# Shaping a nanobody against a PD-(D/E)XK nuclease superfamily protein

An aspartate stands out among the leucine, isoleucine and alanine side chains of a helix in the target, a PD-(D/E)XK nuclease superfamily protein from Tepidimonas taiwanensis. This helix, the neighboring strands and a loop form the site for a designed nanobody. Every effect described here rests on how a model rates a predicted interface, so structures and outcomes alike are computed rather than measured.

Target sequence: MQRVVIELKLYRKGSLDALIAEGLTQTADYADKAGADEAHLVIFDRRPGIAWEDKIWQRSETVSRTPDGGSDAGARTIGVWGC

Starting nanobody: QVQLVESGGGLVQAGGSLRLSCAASGSVSSVERMGWYRQAPGKQRELVATIRGTVIINYADSVKGRFTISRDNAKNTVYLQMNSLKPEDTAVYYCRHNPDYLNPGLGYWGQGTQVTVSS

Numbering is sequential along each chain and follows no antibody scheme. All mutations are in the binder, and each candidate is built from and compared with the incumbent, the best design so far.

## The target loop and the helix–strand junction

The first candidate changes I to P at position 57 and Y to H at position 59, and ranks far worse. In the starting CDR2, I57 makes a backbone hydrogen bond with target S64, while Y59 lies against target loop residues P67, D68 and G69. Proline lacks an amide hydrogen and may disrupt the backbone pairing, but the model cannot place this candidate reliably.

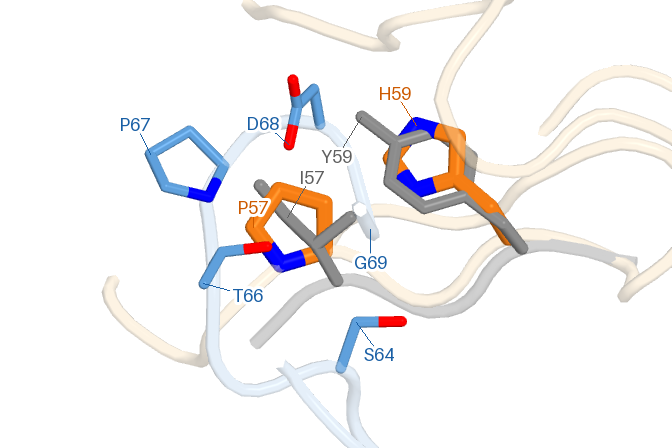
I to P at position 57 and Y to H at position 59, overlaid on the incumbent's pose, with old side chains gray, new ones orange, and target S64 and T66 to G69 blue. Dashes in these pictures mark polar contacts in a single prediction; only those that persist from model to model count as bonds in the text.

Changing Y to L at position 101 and L to A at position 102 is predicted to weaken binding greatly. In the incumbent's CDR3, Y101 nestles among target L16, I20, W57, R59 and E61, and L102 covers target L16 and W57. Smaller residues plausibly underfill this junction of helix and strands, though their placement is uncertain.

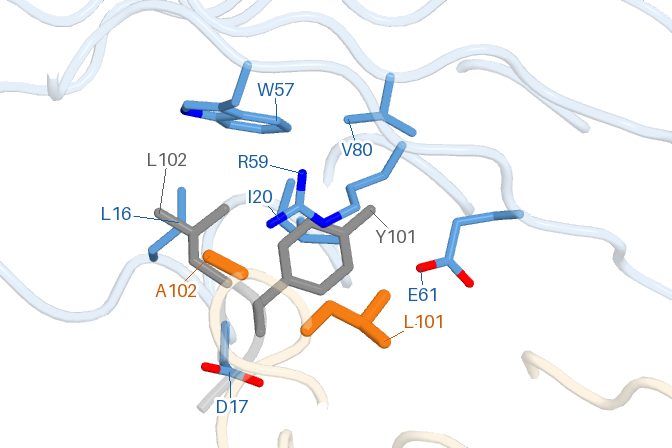
Y to L at position 101 and L to A at position 102, overlaid near target L16, I20 and W57.

With Y to R at position 59 and D to K at position 100, the nanobody ranks worse. It gives up the tyrosine that hydrogen bonds to the backbone of target P67, and an aspartate that only grazes target D17. No dependable complex emerges to show which matters.

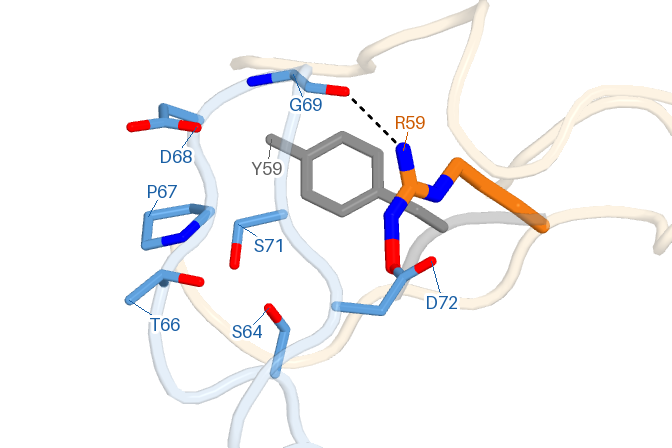
Y to R at position 59, beside target P67, D68 and G69.

The calculation strongly disfavors Y to V at position 59 combined with D to Y at position 100. Valine has neither the reach nor the hydroxyl that tyrosine offers the target loop, a possible cause that the uncertain structure cannot confirm.

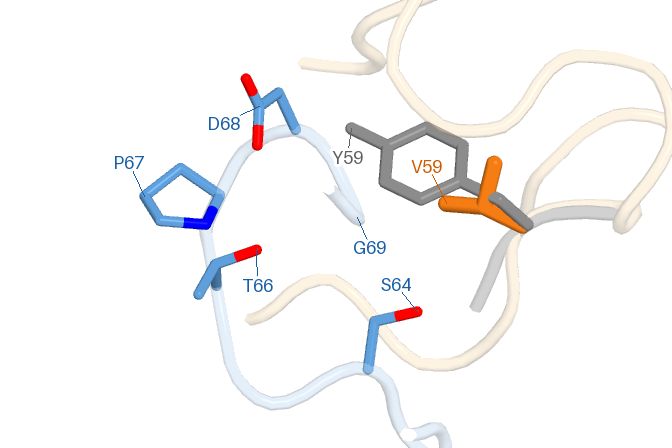
Y to V at position 59, overlaid near target S64 and P67.

A candidate carrying N to G at position 58, Y to R at position 101 and L to G at position 102 is much less likely to bind, by the model. The glycines remove side chains that rested on target T62, L16 and W57, and the arginine would bring positive charge near target R59. Its orientation is unresolved.

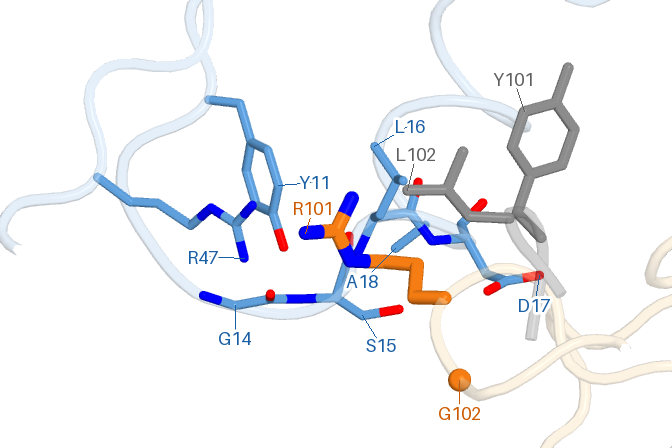
Y to R at position 101 and L to G at position 102, overlaid with target S15, L16 and D17 in view.

Mutating V to P at position 31 and Y to G at position 59 ranks far worse. Binder V31, in CDR1, sits on target D17, A18 and A21, so helix and loop contacts are both at stake. The model settles on no trustworthy arrangement.

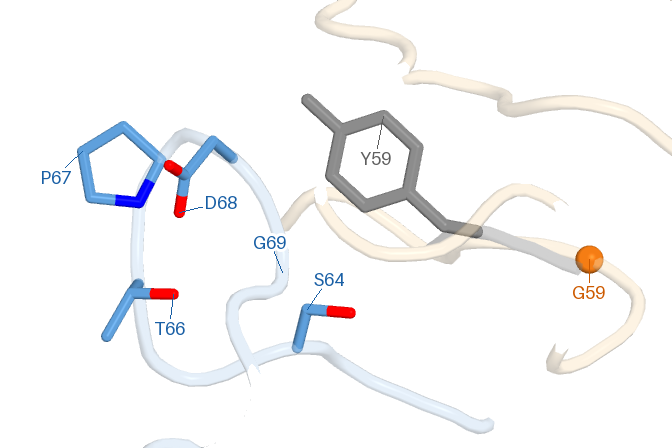
Y to G at position 59, overlaid near target P67, D68 and G69.

Together, Y to I at position 59, Y to R at position 101 and L to V at position 102 are predicted to weaken binding sharply. Both interface tyrosines disappear, along with their hydrogen-bonding hydroxyls, and the replacements' contacts cannot be read reliably.

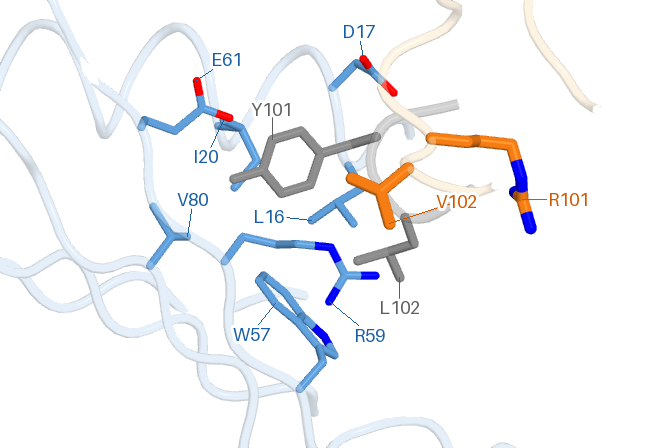
Y to R at position 101 and L to V at position 102, overlaid near target W57, R59 and E61.

## The rim along the helix

The next candidate changes G to A at position 53, V to T at position 55 and P to E at position 104, and ranks better. A53 makes no lasting contact, T55 brushes target T25, and E104 just reaches target R59, whose charge it complements. Binder I57 also gains packing against target S64. These light contacts do not clearly explain the gain. All three mutations are carried forward.

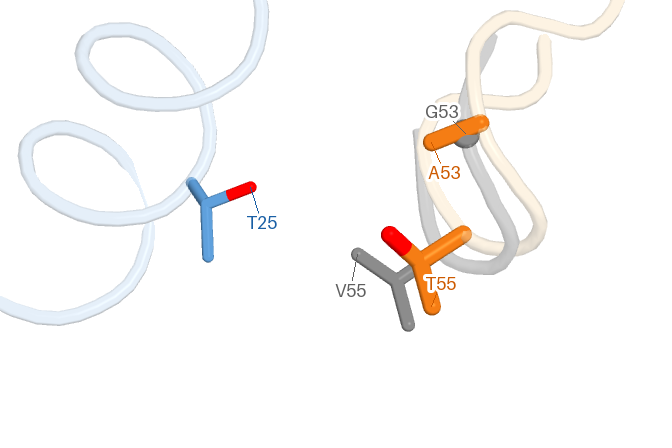
V to T at position 55 and G to A at position 53, with target T25.

The calculation favors E to N at position 32 together with D to N at position 100. Binder E32 merely rests against target D17, whereas N32 hydrogen bonds to it; position 100 stays at that aspartate's fringe. Replacing two carboxylates with neutral amides probably eases repulsion while supplying a donor. This candidate becomes the incumbent.

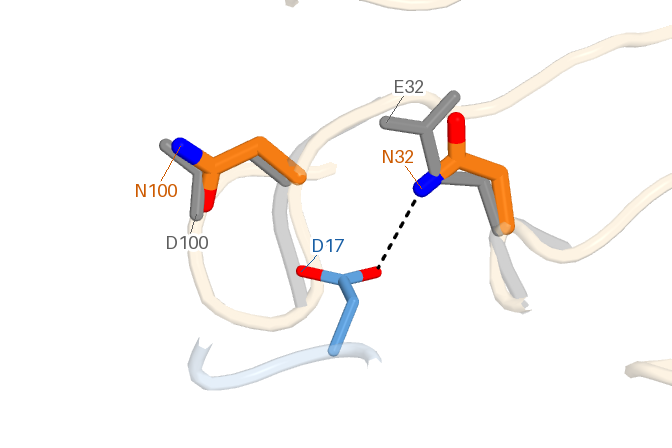
E to N at position 32 and D to N at position 100, around target D17.

## The helix face and the adjoining strand

Changing I to T at position 56 and Y to G at position 101 ranks far worse. The incumbent's I56 contacts target L24, T25 and V63. Threonine makes that spot more polar, while glycine removes the ring from the junction. Lost hydrophobic contact is a reasonable inference, although no reliable structure supports it.

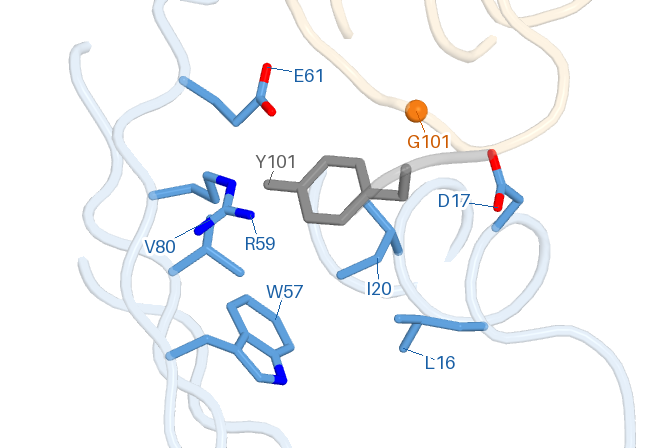
Y to G at position 101, overlaid near target I20, W57 and E61.

With I to H at position 57, N to H at position 58 and Y to E at position 101, the nanobody is predicted to bind much worse. The histidines replace residues lying on target S64 and T62, and the glutamate would sit near acidic target D17 and E61. Repulsion is plausible, but the docking is uncertain.

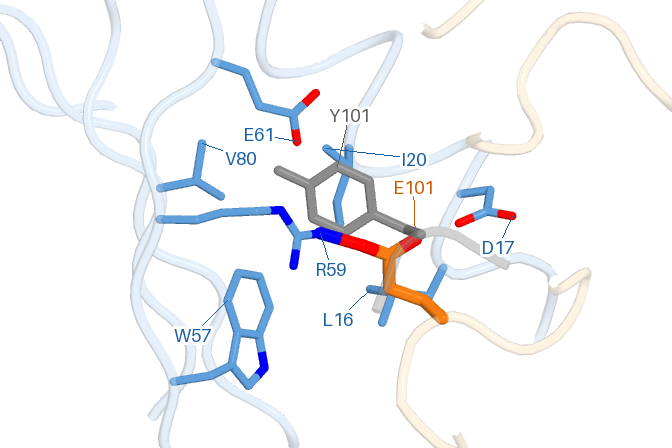
Y to E at position 101, with target D17, R59 and E61.

Mutating R to M at position 52 and I to V at position 56 is predicted to strengthen binding. M52 gives up arginine's salt bridge with target D17 but still lies on target I20 and A21, a nonpolar surface that may suit methionine better. V56 keeps target L24 and V63, and trades T25 for A21. Both mutations join the incumbent, their separate contributions unknown.

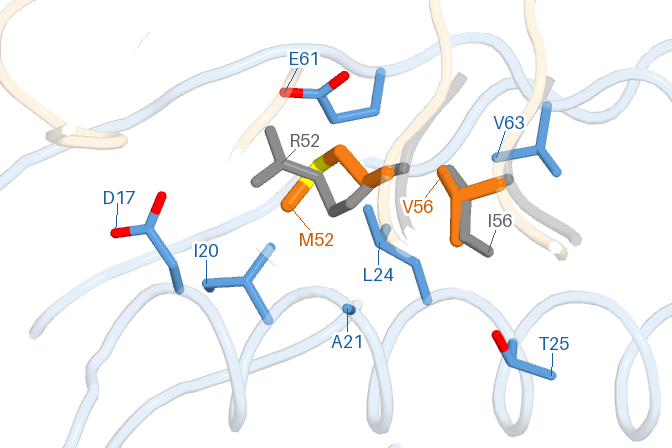
R to M at position 52 and I to V at position 56, with target D17, I20, A21, L24 and V63.

## The tryptophan patch and the backbone pairing

A candidate with I to R at position 57, N to Q at position 58 and L to F at position 102 ranks worse. Binder R57 preserves the backbone bond with target S64, but Q58 only skims target T62. F102 still covers target L16 and W57, yet leans on target R59 without leucine's backbone hydrogen bond to it. Either loss could contribute.

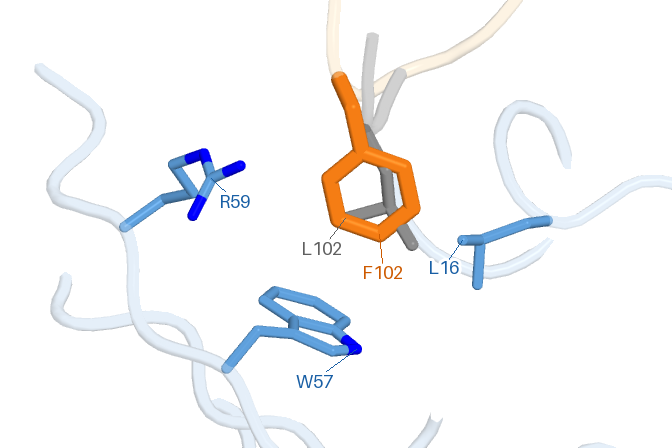
L to F at position 102, with target L16, W57 and R59.

The model finds binding much less likely after P to S at position 99 and L to G at position 102. Position 99 remains marginal to target D17. G102 keeps the backbone bond to target R59 but loses the contacts with target L16 and W57, probably a costly loss. CDR2 also slips, with T55 replacing I57 as the partner of target S64.

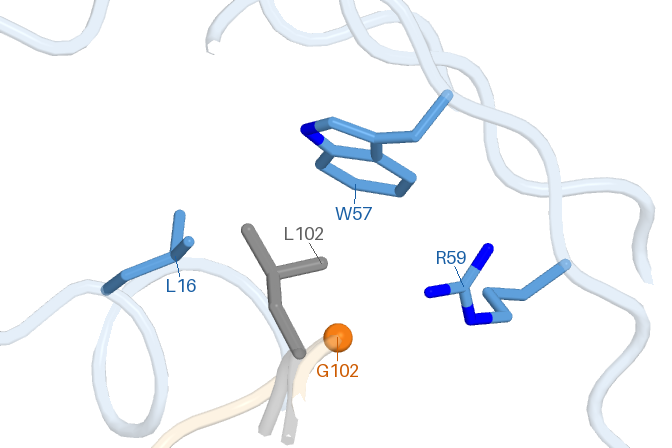
L to G at position 102, with target L16, W57 and R59.

Y to F at position 101, paired with L to N at position 102, is strongly disfavored by the calculation. F101 retains the ring contacts but has no hydroxyl to bond with target E61, and N102 sets a polar amide against target L16 and W57. These changes apparently outweigh a new salt bridge from binder E104 to target R59.

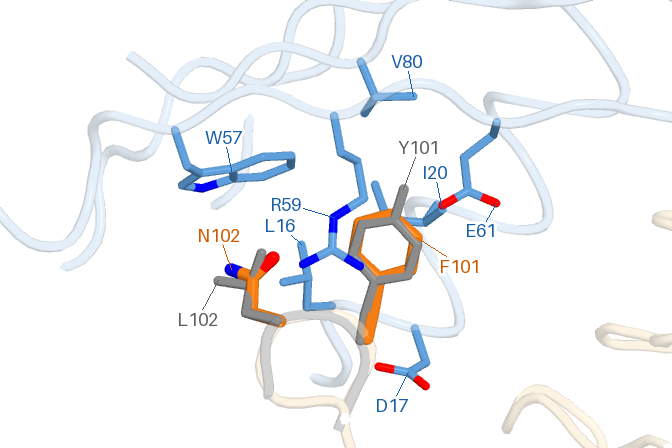
Y to F at position 101 and L to N at position 102, with target L16, W57 and E61.

Reverting N to E at position 32, T to V at position 55 and N to D at position 100 ranks far worse. The hydrogen bond from N32 to target D17 disappears, as does one that the incumbent's T55 now makes with target T25. CDR2 slides by two residues, pairing V55 with target S64 and I57 with target T62. The result supports the three neutral polar residues as a group.

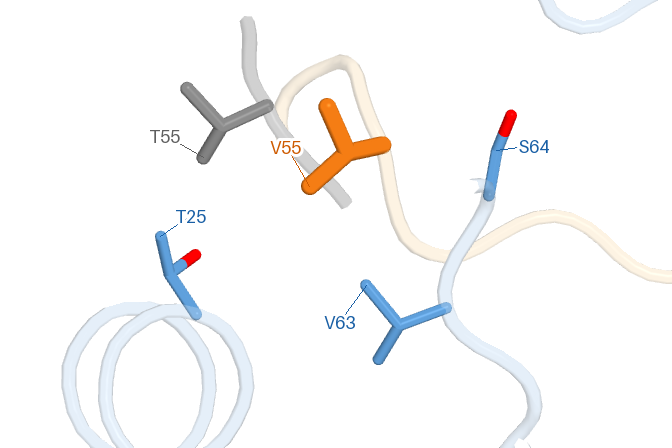
T to V at position 55, with target T25, V63 and S64.

Introducing Y to S at position 101 and L to W at position 102 is predicted to weaken binding severely. Serine is probably too short to span target I20 and E61 as tyrosine does, and a large ring next door does not appear to compensate. The model offers no firm placement.

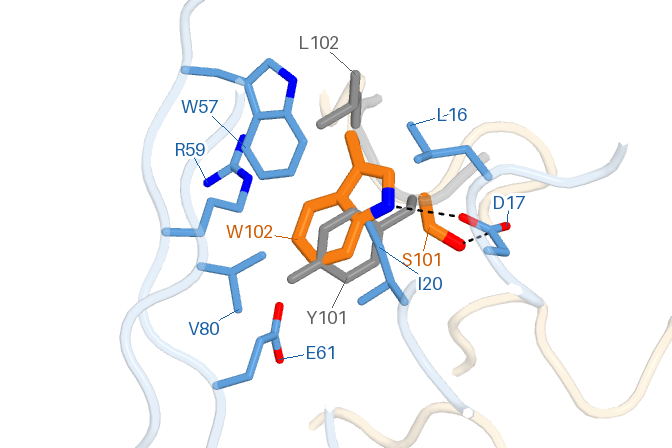
Y to S at position 101 and L to W at position 102, with target I20, W57 and E61.

The combination of Y to N at position 59 and L to Y at position 102 ranks much worse. Binder N59 hydrogen bonds to the backbone of target G69 but loses the ring's broad contact with the loop. Y102 leaves target L16 for D54 while staying on W57. The backbone bond between binder I57 and target S64 also goes, suggesting that both ends of the interface loosen.

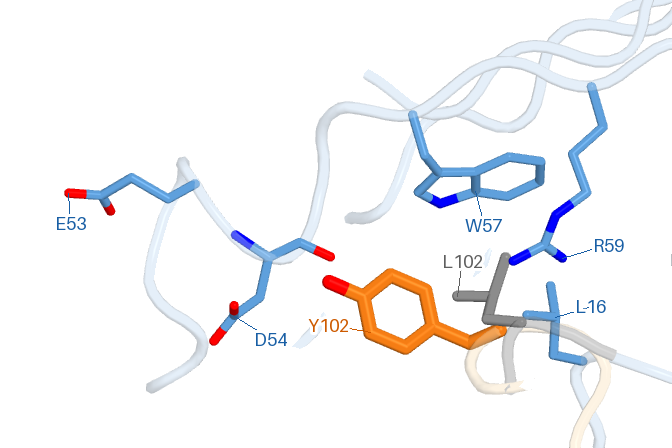
L to Y at position 102, with target L16, D54 and W57.

Changing V to L at position 56, I to E at position 57 and L to I at position 102 yields a candidate predicted to bind far worse. Two mutations reshape hydrophobic side chains facing target L24 and W57, and the other adds charge beside target S64. Without a reliable structure, the cause stays open.

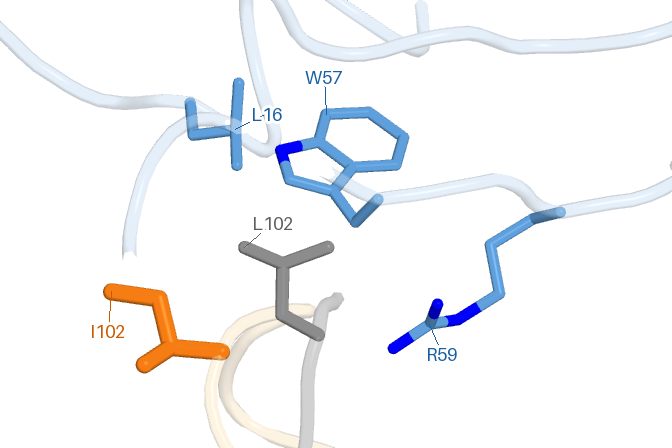
L to I at position 102, overlaid near target L16, W57 and R59.

## The whole interface

The best design overall is the incumbent carrying N32, M52, A53, T55, V56, N100 and E104. It ranks far better than the start, and the model is confident of its interface.

Final nanobody: QVQLVESGGGLVQAGGSLRLSCAASGSVSSVNRMGWYRQAPGKQRELVATIMATTVINYADSVKGRFTISRDNAKNTVYLQMNSLKPEDTAVYYCRHNPNYLNEGLGYWGQGTQVTVSS

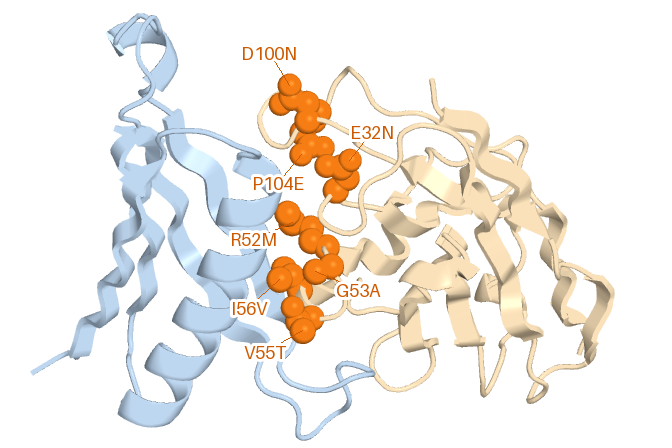
The final complex, with the target pale blue, the binder pale orange and side chains that differ from the start as orange spheres.

The predictions favor a binder anchored at both ends of the site. In CDR3, Y101 fills the helix–strand junction and hydrogen bonds to target E61, while L102 covers target L16 and W57. In CDR2, Y59 lies along the target loop, with I57 and N58 against target S64 and T62. Every candidate that alters these residues ranks worse, although none is mutated alone.

Between the anchors, the calculation prefers nonpolar M52 and V56 against the helix, a hydroxyl at position 55 for target T25, and neutral amides at positions 32 and 100 near target D17. It argues against acidic side chains near that aspartate, replacing either tyrosine, exchanging L102 for a smaller, polar or aromatic residue, and shifting the backbone pairing of CDR2 with target S64.